# Editing a minibinder against a Spongiibacter tropicus integrase

Target, a site-specific integrase from Spongiibacter tropicus (possibly a single domain): MLVRRYSLRTVKSYSYWIKSFILFHGKVHPTELGGAKGEAFLSCLAGECRVSAATQAIVLNALAFLYNQYLEQPLESIGQFRRAQPQRKLPPK

Starting minibinder, 91 residues: SDEDGESLLYLITKILFLLFDIVPFVEKARKEKRKDEDTYKKIIEYIKKAVEDIKKISDELIEFLIELVEDFADDPALLKIIKKILKDKLN

This is the structural model for those sequences.
């Protein structure tokens, strides 16, 4: 028997990205934000925000918690989104 | 009790959803350039209800919640009220 455990760091990270997801879609109730809305958010992060692949994976996990565990509305189709590029090089410094 | 990370994430998510429920009221009041005391009373009730569950969360997490709320409540008067309610429940 295993209970899912989230470190405080993970709790803060997921909370930030869930908040960002809700705000990204504006005034739509989160229960109406299905897999297509999750895909749009993830694609925007890769394309316009240029987050790392590691960051995008964190966001995907946060959305998985939101839909699978909190809302209990599994994201069946989330996998059709623009992937973040692997890290190519870091900025100077 | 279950104050592990999963329980905390559930509580924080519940608070975010409650704050989201009040956004349409805040934006309507701003658009109409009026103070609607009934709208603010509803917001206060939602936050107080959420704060009752917060007694299971450390003071550090309350400060984190205040930072999260700042992005939802871009009305300075509403943000001031929410911060006061959250800080009054830290003790």
């Amino acid at each position: 028997m295993l209970v899912r455990r989230y470190s405080l760091r993970t709790v803060k990270s997921y909370s930030y990205w869930i908040k960002s997801f809700i705000l990204f879609h504006g005034k739509v109730h989160p229960t109406e934000l299905g897999g297509a809305k999750g895909e749009a958010f993830l694609s925007c992060l890769a394309g316009e925000c240029r987050v790392s692949a590691a960051t995008q994976a964190i966001v995907l996990n946060a959305l998985a918690f939101l839909y699978n565990q909190y809302l209990e509305q599994p994201l069946e189709s989330i996998g059709q989104f623009r992937r973040a590029q692997p890290q190519r090089k870091l900025p100077p410094k | 009790s279950d104050e592990d990370g999963e329980s905390l994430l559930y509580l924080i998510t519940k608070i975010l959803f409650l704050l989201f429920d009040i956004v349409p009221f805040v934006e309507k009041a701003r658009k109409e350039k009026r103070k609607d005391e009934d709208t603010y009373k509803k917001i206060i009730e939602y936050i107080k209800k959420a704060v009752e569950d917060i007694k299971k969360i450390s003071d550090e997490l309350i400060e984190f919640l205040i930072e999260l709320v700042e992005d939802f409540a871009d009305d300075p008067a509403l943000l001031k009220i929410i911060k006061k309610i959250l800080k009054d429940k830290l003790n």

The site is mostly helical. Binder helix 1 lies across target Y6, Y14, I22, F65 and Y70 and reaches the target loop from K27 to P30. Binder helix 3 meets target K12, S15, K19 and L23, pairing an acidic side chain with each lysine.

Every structure here, and every gain, loss or tie in binding, is computed rather than measured. Each round edits the working design, the best one so far, and is compared with it.

## Round 1: F20Q

Taken alone, F20Q is predicted to tighten binding. In helix 1, binder F20 rests against target I22 and the K27–P30 loop. Glutamine keeps the I22 and K27 contacts and hydrogen-bonds to the backbone of target G26 and V28, which may repay the lost packing. F20Q enters the working design.

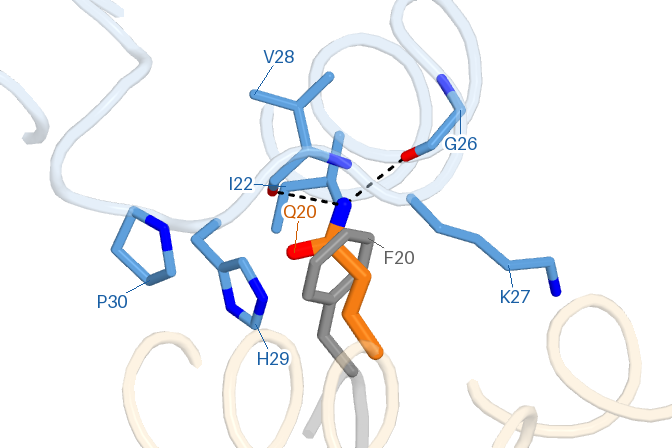
F20Q, with the old side chain gray, the new one orange, and target residues including I22, G26, K27 and V28 blue. The close-ups each come from a single predicted structure, whose polar contacts are dashed; some don't hold up in repeat predictions, and the text doesn't count them.

## Round 2: Y10F

Predicted affinity after Y10F is about unchanged. Binder Y10 touches target F65 and Y70, while phenylalanine keeps only Y70. The hydroxyl appears to add little here, and the edit is not kept.

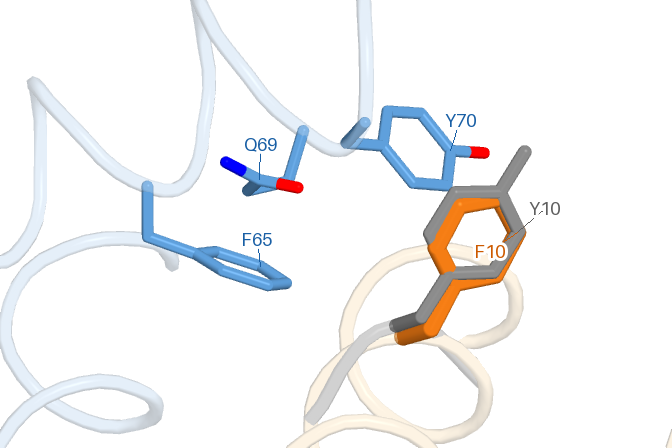
Y10F beside target F65, Q69 and Y70.

## Round 3: L68K

Following L68K, the design is expected to bind far more weakly. Binder L68, in helix 3, packs against target S15, Y16 and K19. Lysine replaces that packing with a positive charge near K19, a likely source of repulsion. The salt bridge from binder E60 to target K12 also disappears. L68 stays.

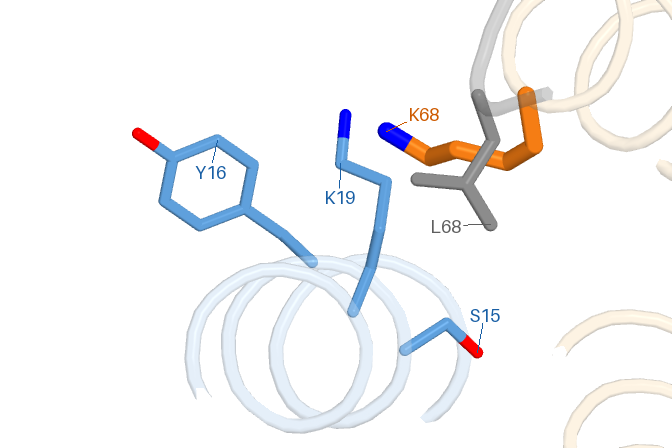
L68K with target S15, Y16 and K19.

## Round 4: L9Q

The binder carrying L9Q underperforms the working design in modelled binding. Binder L9 sits among target Y6, Y14, S15 and F65. Glutamine still reaches the rings and hydrogen-bonds to S15, but burying an amide in this aromatic patch probably costs more than the bond returns. L9 stays.

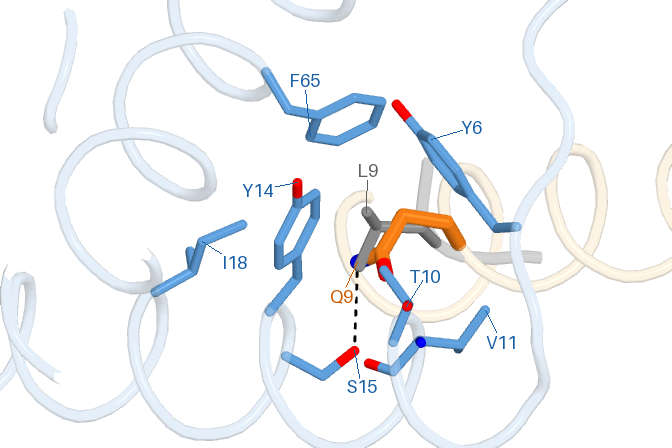
L9Q among target Y6, V11, Y14, S15 and F65.

## Round 5: L16F/P24L

L16F/P24L moves computed affinity up. Binder L16 contacts target K19, and the larger phenylalanine also reaches I22. Binder position 24 only grazes target K27 with either residue, though removing a proline may steady helix 1. Binder L8, L9 and I12 all gain contact with target V11. Either edit could be responsible, and both are carried forward.

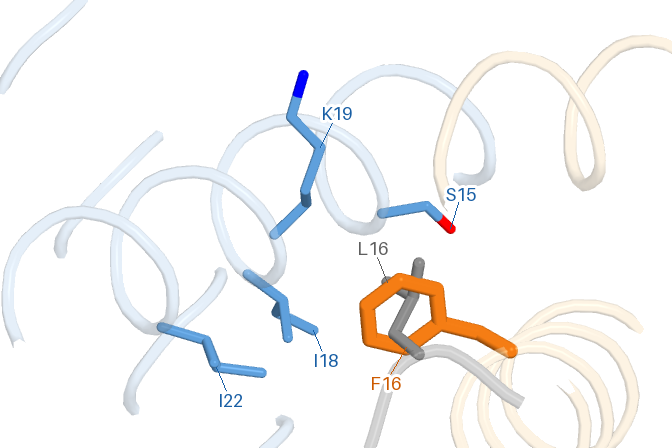
L16F with target S15, I18, K19 and I22.

## Round 6: F17L/Q20F/E60D

The F17L/Q20F/E60D variant is predicted to bind about as tightly as the working design. Leucine at binder 17 keeps target P30 and Y70 but gives up I22, H29 and L66. Binder Q20 by now only brushes the target, whereas F20 lies against target I22, K27, V28 and H29. Binder D60 preserves the salt bridge to target K12. Losses and gains may cancel, and nothing is kept.

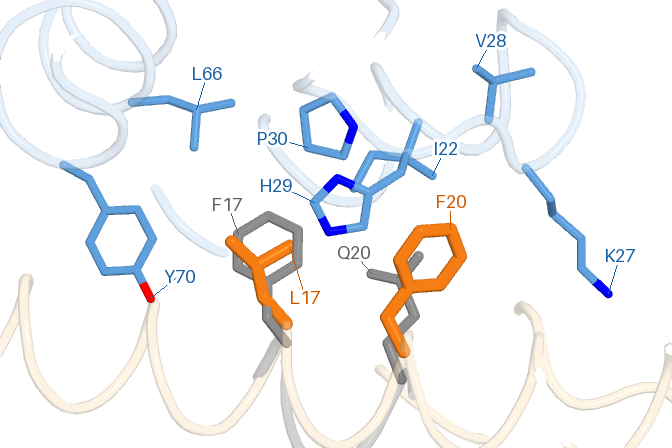
F17L and Q20F with target I22, K27, H29, P30, L66 and Y70.

## Round 7: D71E

Modelled affinity after D71E is reduced. Binder D71 forms a salt bridge with target K19 and touches L23. Glutamate keeps the bridge but loses L23, and binder F16 loses target I22. With charge unchanged, the extra length seems to fit less well. D71 stays.

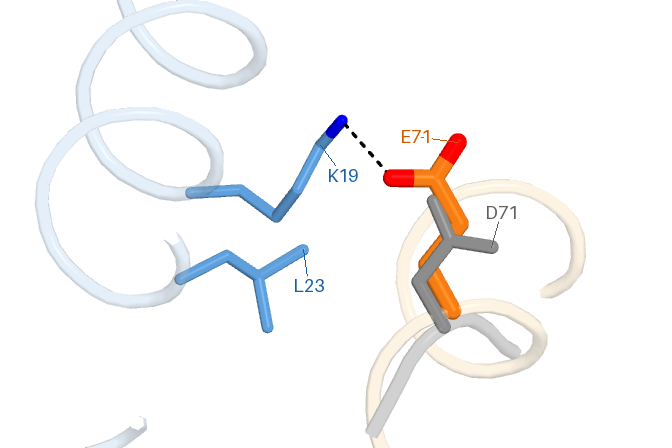
D71E beside target K19 and L23.

## Round 8: G5Y/Q20F

Following G5Y/Q20F, predicted binding is about as strong as before. Binder position 5 makes no lasting target contact either way. Binder F20 settles on target I22, K27 and H29, while binder F72 loses target K19 and I22, possibly an even trade. Neither edit is kept.

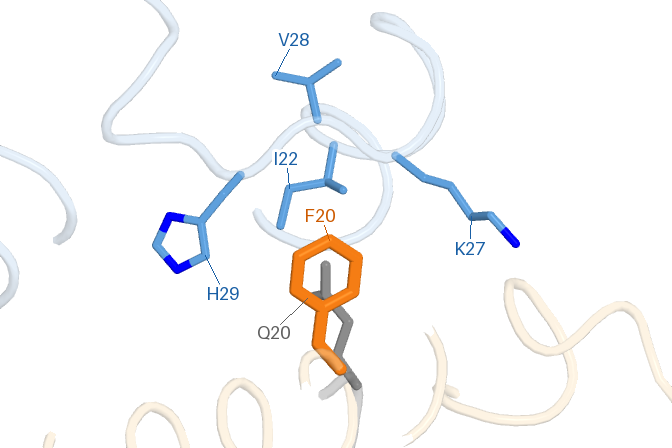
Q20F with target I22, K27, V28 and H29.

## Round 9: V26I

The binder carrying V26I roughly matches the working design in computed binding. Neither side chain at this helix 1 position engages the target steadily, so the extra methyl group presumably has little to act on. V26 stays.

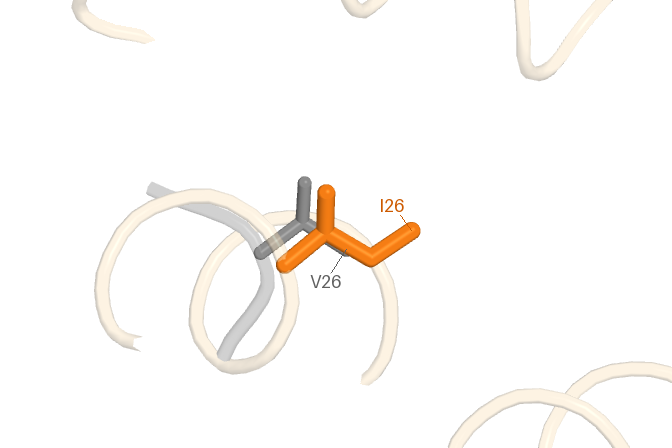
V26I, with no target residue near enough to draw.

## Round 10: L61P

L61P moves predicted affinity down. Binder L61 leans on target L8, which proline scarcely reaches. Proline also lacks the backbone NH needed for helical hydrogen bonding, so it may distort helix 3. L61 stays.

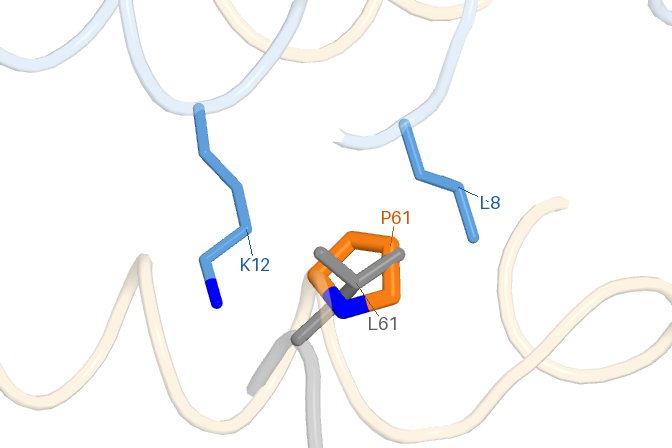
L61P near target L8 and K12.

## Round 11: F16H/F17W/F72L

The F16H/F17W/F72L variant is predicted to bind far less tightly. In the working design, all three binder phenylalanines touch target I22, and F17 also meets target H29, P30, L66 and Y70. The variant cannot be placed reliably on the target, so its contacts are unknown. A more polar residue at 16 or a bulkier one at 17 could disrupt this cluster, but no single edit can be blamed. All are dropped.

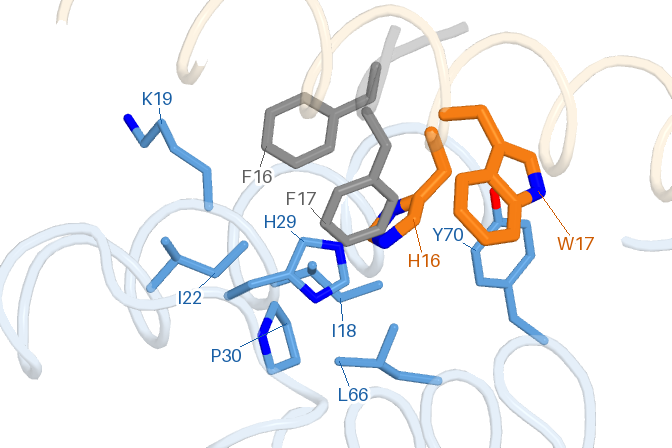
F16H and F17W laid onto the earlier design's pose, with target I18, K19, I22, P30, L66 and Y70.

## Round 12: F16I/L61Y/D74L

Computed affinity after F16I/L61Y/D74L is essentially unchanged. Binder I16 retains target K19 and I22, and binder Y61 extends from target L8 to V11 and K12. In a binder loop, D74L removes a salt bridge to target K27, perhaps offsetting the added packing. None is kept.

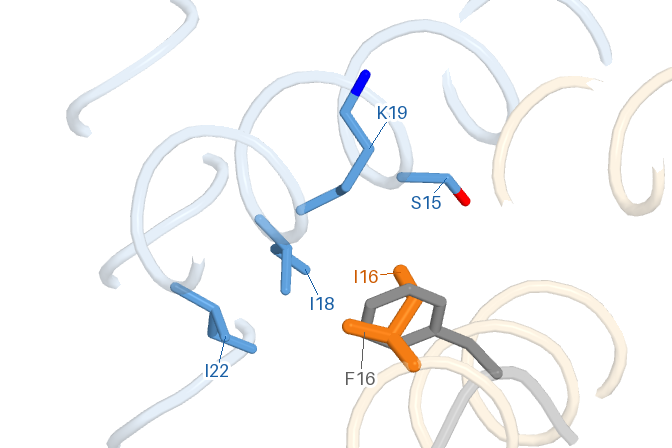
F16I with target S15, I18, K19 and I22.

## Round 13: Q20F

Following Q20F alone, the design is expected to bind about as strongly as before. As in round 8, binder F20 covers target I22, K27 and H29, binder E27 gains a salt bridge to K27, and binder F72 loses target K19 and I22. The two rings may compete for room around I22, and G5Y apparently contributed little earlier. The edit is not kept.

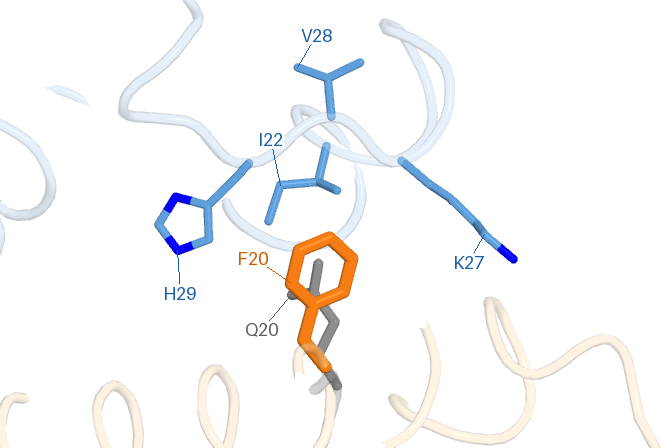
Q20F beside target I22, K27, V28 and H29.

## Round 14: Q20F/T39I/F72L

The binder carrying Q20F/T39I/F72L outperforms the working design in predicted binding. Binder F20 again covers target I22, K27 and H29. Leucine at binder 72 gives up I22 but holds target K19, L23 and K27, keeping its backbone hydrogen bond to K27. Binder position 39, in helix 2, has no stable target contact before or after.

Since Q20F alone is neutral, the gain seems to need at least one other edit. The smaller L72 may accommodate F20, though an effect of I39 on the fold cannot be excluded. All three are carried forward.

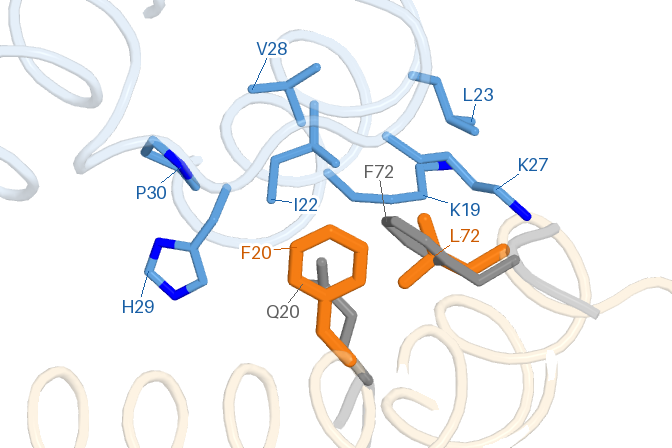
Q20F and F72L with target K19, I22, L23, K27 and H29.

## Round 15: L8M/Y10A/L24Y

L8M/Y10A/L24Y lowers computed affinity. Methionine at binder 8 loses leucine's contact with target V11, and alanine at 10 only skims target Y70, where tyrosine packed. Binder position 24 remains marginal beside target K27. Thinner packing along helix 1 is a plausible cause, though the edits are not separated. None is kept.

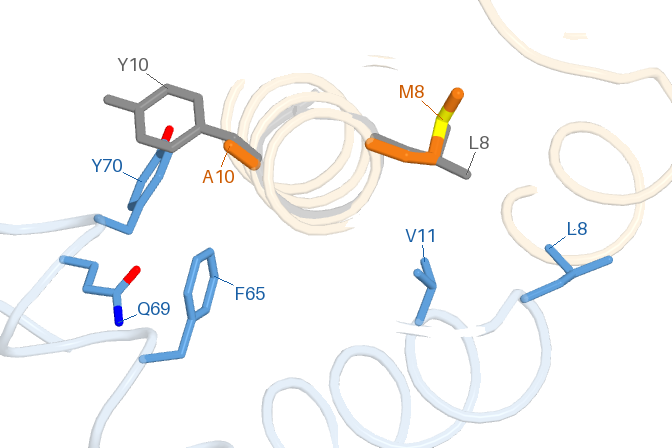
Binder L8M and Y10A with target L8, V11, F65 and Y70.

## Round 16: Y10F/L86F

The Y10F/L86F variant is predicted to bind about as tightly as the working design. Binder F10 keeps target Y70 and adds F65 and Q69, while binder position 86, in helix 4, stays out of steady contact. As in round 2, either ring seems to serve at 10. Neither edit is kept.

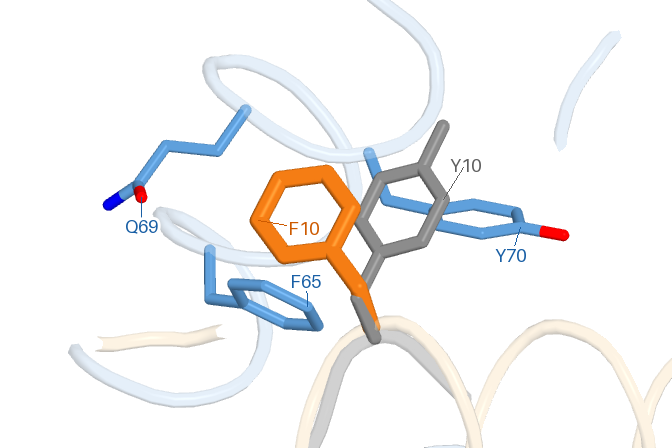
Y10F with target F65, Q69 and Y70.

## Round 17: I12M/D21L

Predicted affinity after I12M/D21L is sharply reduced. Binder I12 touches target V11, and methionine reaches further, to target Y6, Y14 and F65. D21L removes a faint contact with target H29. The binder shifts on the target: its L9 loses target V11 and Y14, and its Y10 loses target Y70. Methionine may crowd L9 out of place, but D21L could also contribute. Both are dropped.

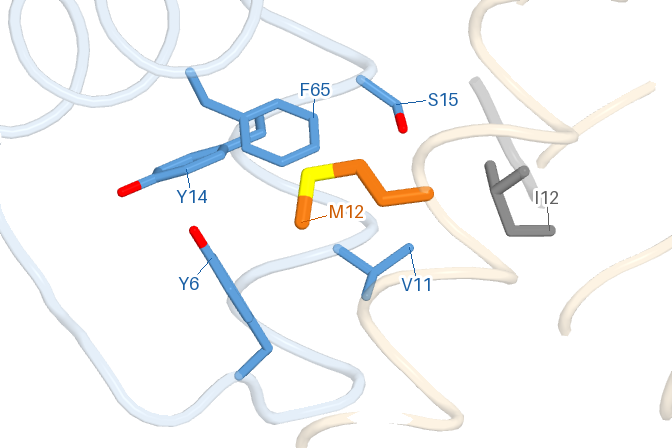
I12M among target Y6, V11, Y14, S15 and F65.

## Round 18: L24E/L61F

Following L24E/L61F, modelled binding is weaker. Binder E24 forms no salt bridge with target K27, which leucine just reached. Binder F61 keeps target K12 but trades target L8 for V11, while binder L8 and I12 both lose V11. The ring may displace them, although tyrosine at 61 was tolerated alongside other edits, so the cause is uncertain. Neither edit is kept.

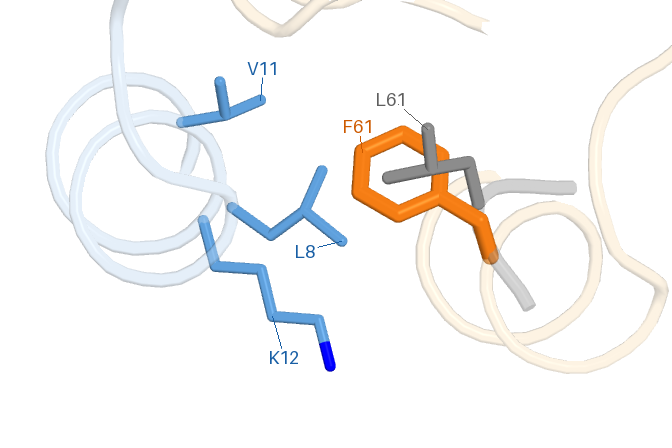
L61F with target L8, V11 and K12.

## The resulting design

The best design comes from round 14 and is predicted to bind far better than the start. It carries L16F/P24L/T39I/F72L, with position 20 back at its original phenylalanine.

Final sequence: SDEDGESLLYLITKIFFLLFDIVLFVEKARKEKRKDEDIYKKIIEYIKKAVEDIKKISDELIEFLIELVEDLADDPALLKIIKKILKDKLN

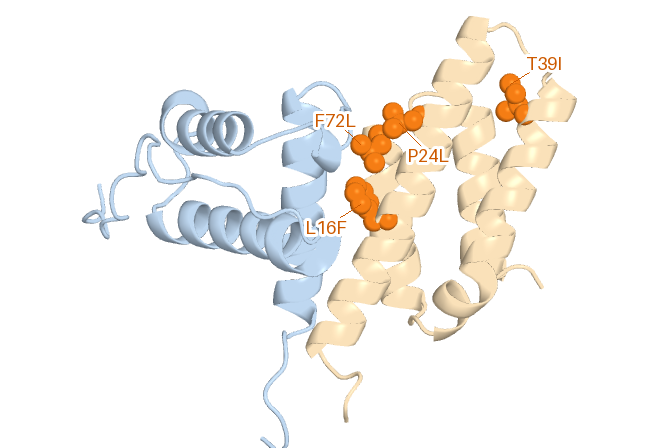
The final complex, with the target pale blue, the binder pale orange and side chains that differ from the start as orange spheres.

## What this target wants

The predictions favor a hydrophobic face on binder helix 1. That means leucine at 9 against target Y6, Y14 and F65, tyrosine or phenylalanine at 10 against target Y70, and binder L8 and I12 against target V11. Binder F16, F17 and F20 surround target I22, with F17 spanning to target L66 and Y70. Isoleucine may also serve at 16. The choice at 20 depends on context: glutamine is favored in the starting design, phenylalanine in the one with L72 and I39.

On helix 3, they favor nonpolar packing from binder L61, F64, L68 and L72. Acids meet the target's lysines, with binder E60 at K12, D71 at K19 and, from helix 1, E27 at K27. Aspartate is preferred to glutamate at 71.

The predictions argue against a positive charge at binder 68, a polar amide at 9 and proline at 61. Combinations that strip packing from 8 and 10, or include M12 or H16 with W17, also fare poorly, though their individual edits remain untested. An added contact is best judged together with the contacts it displaces.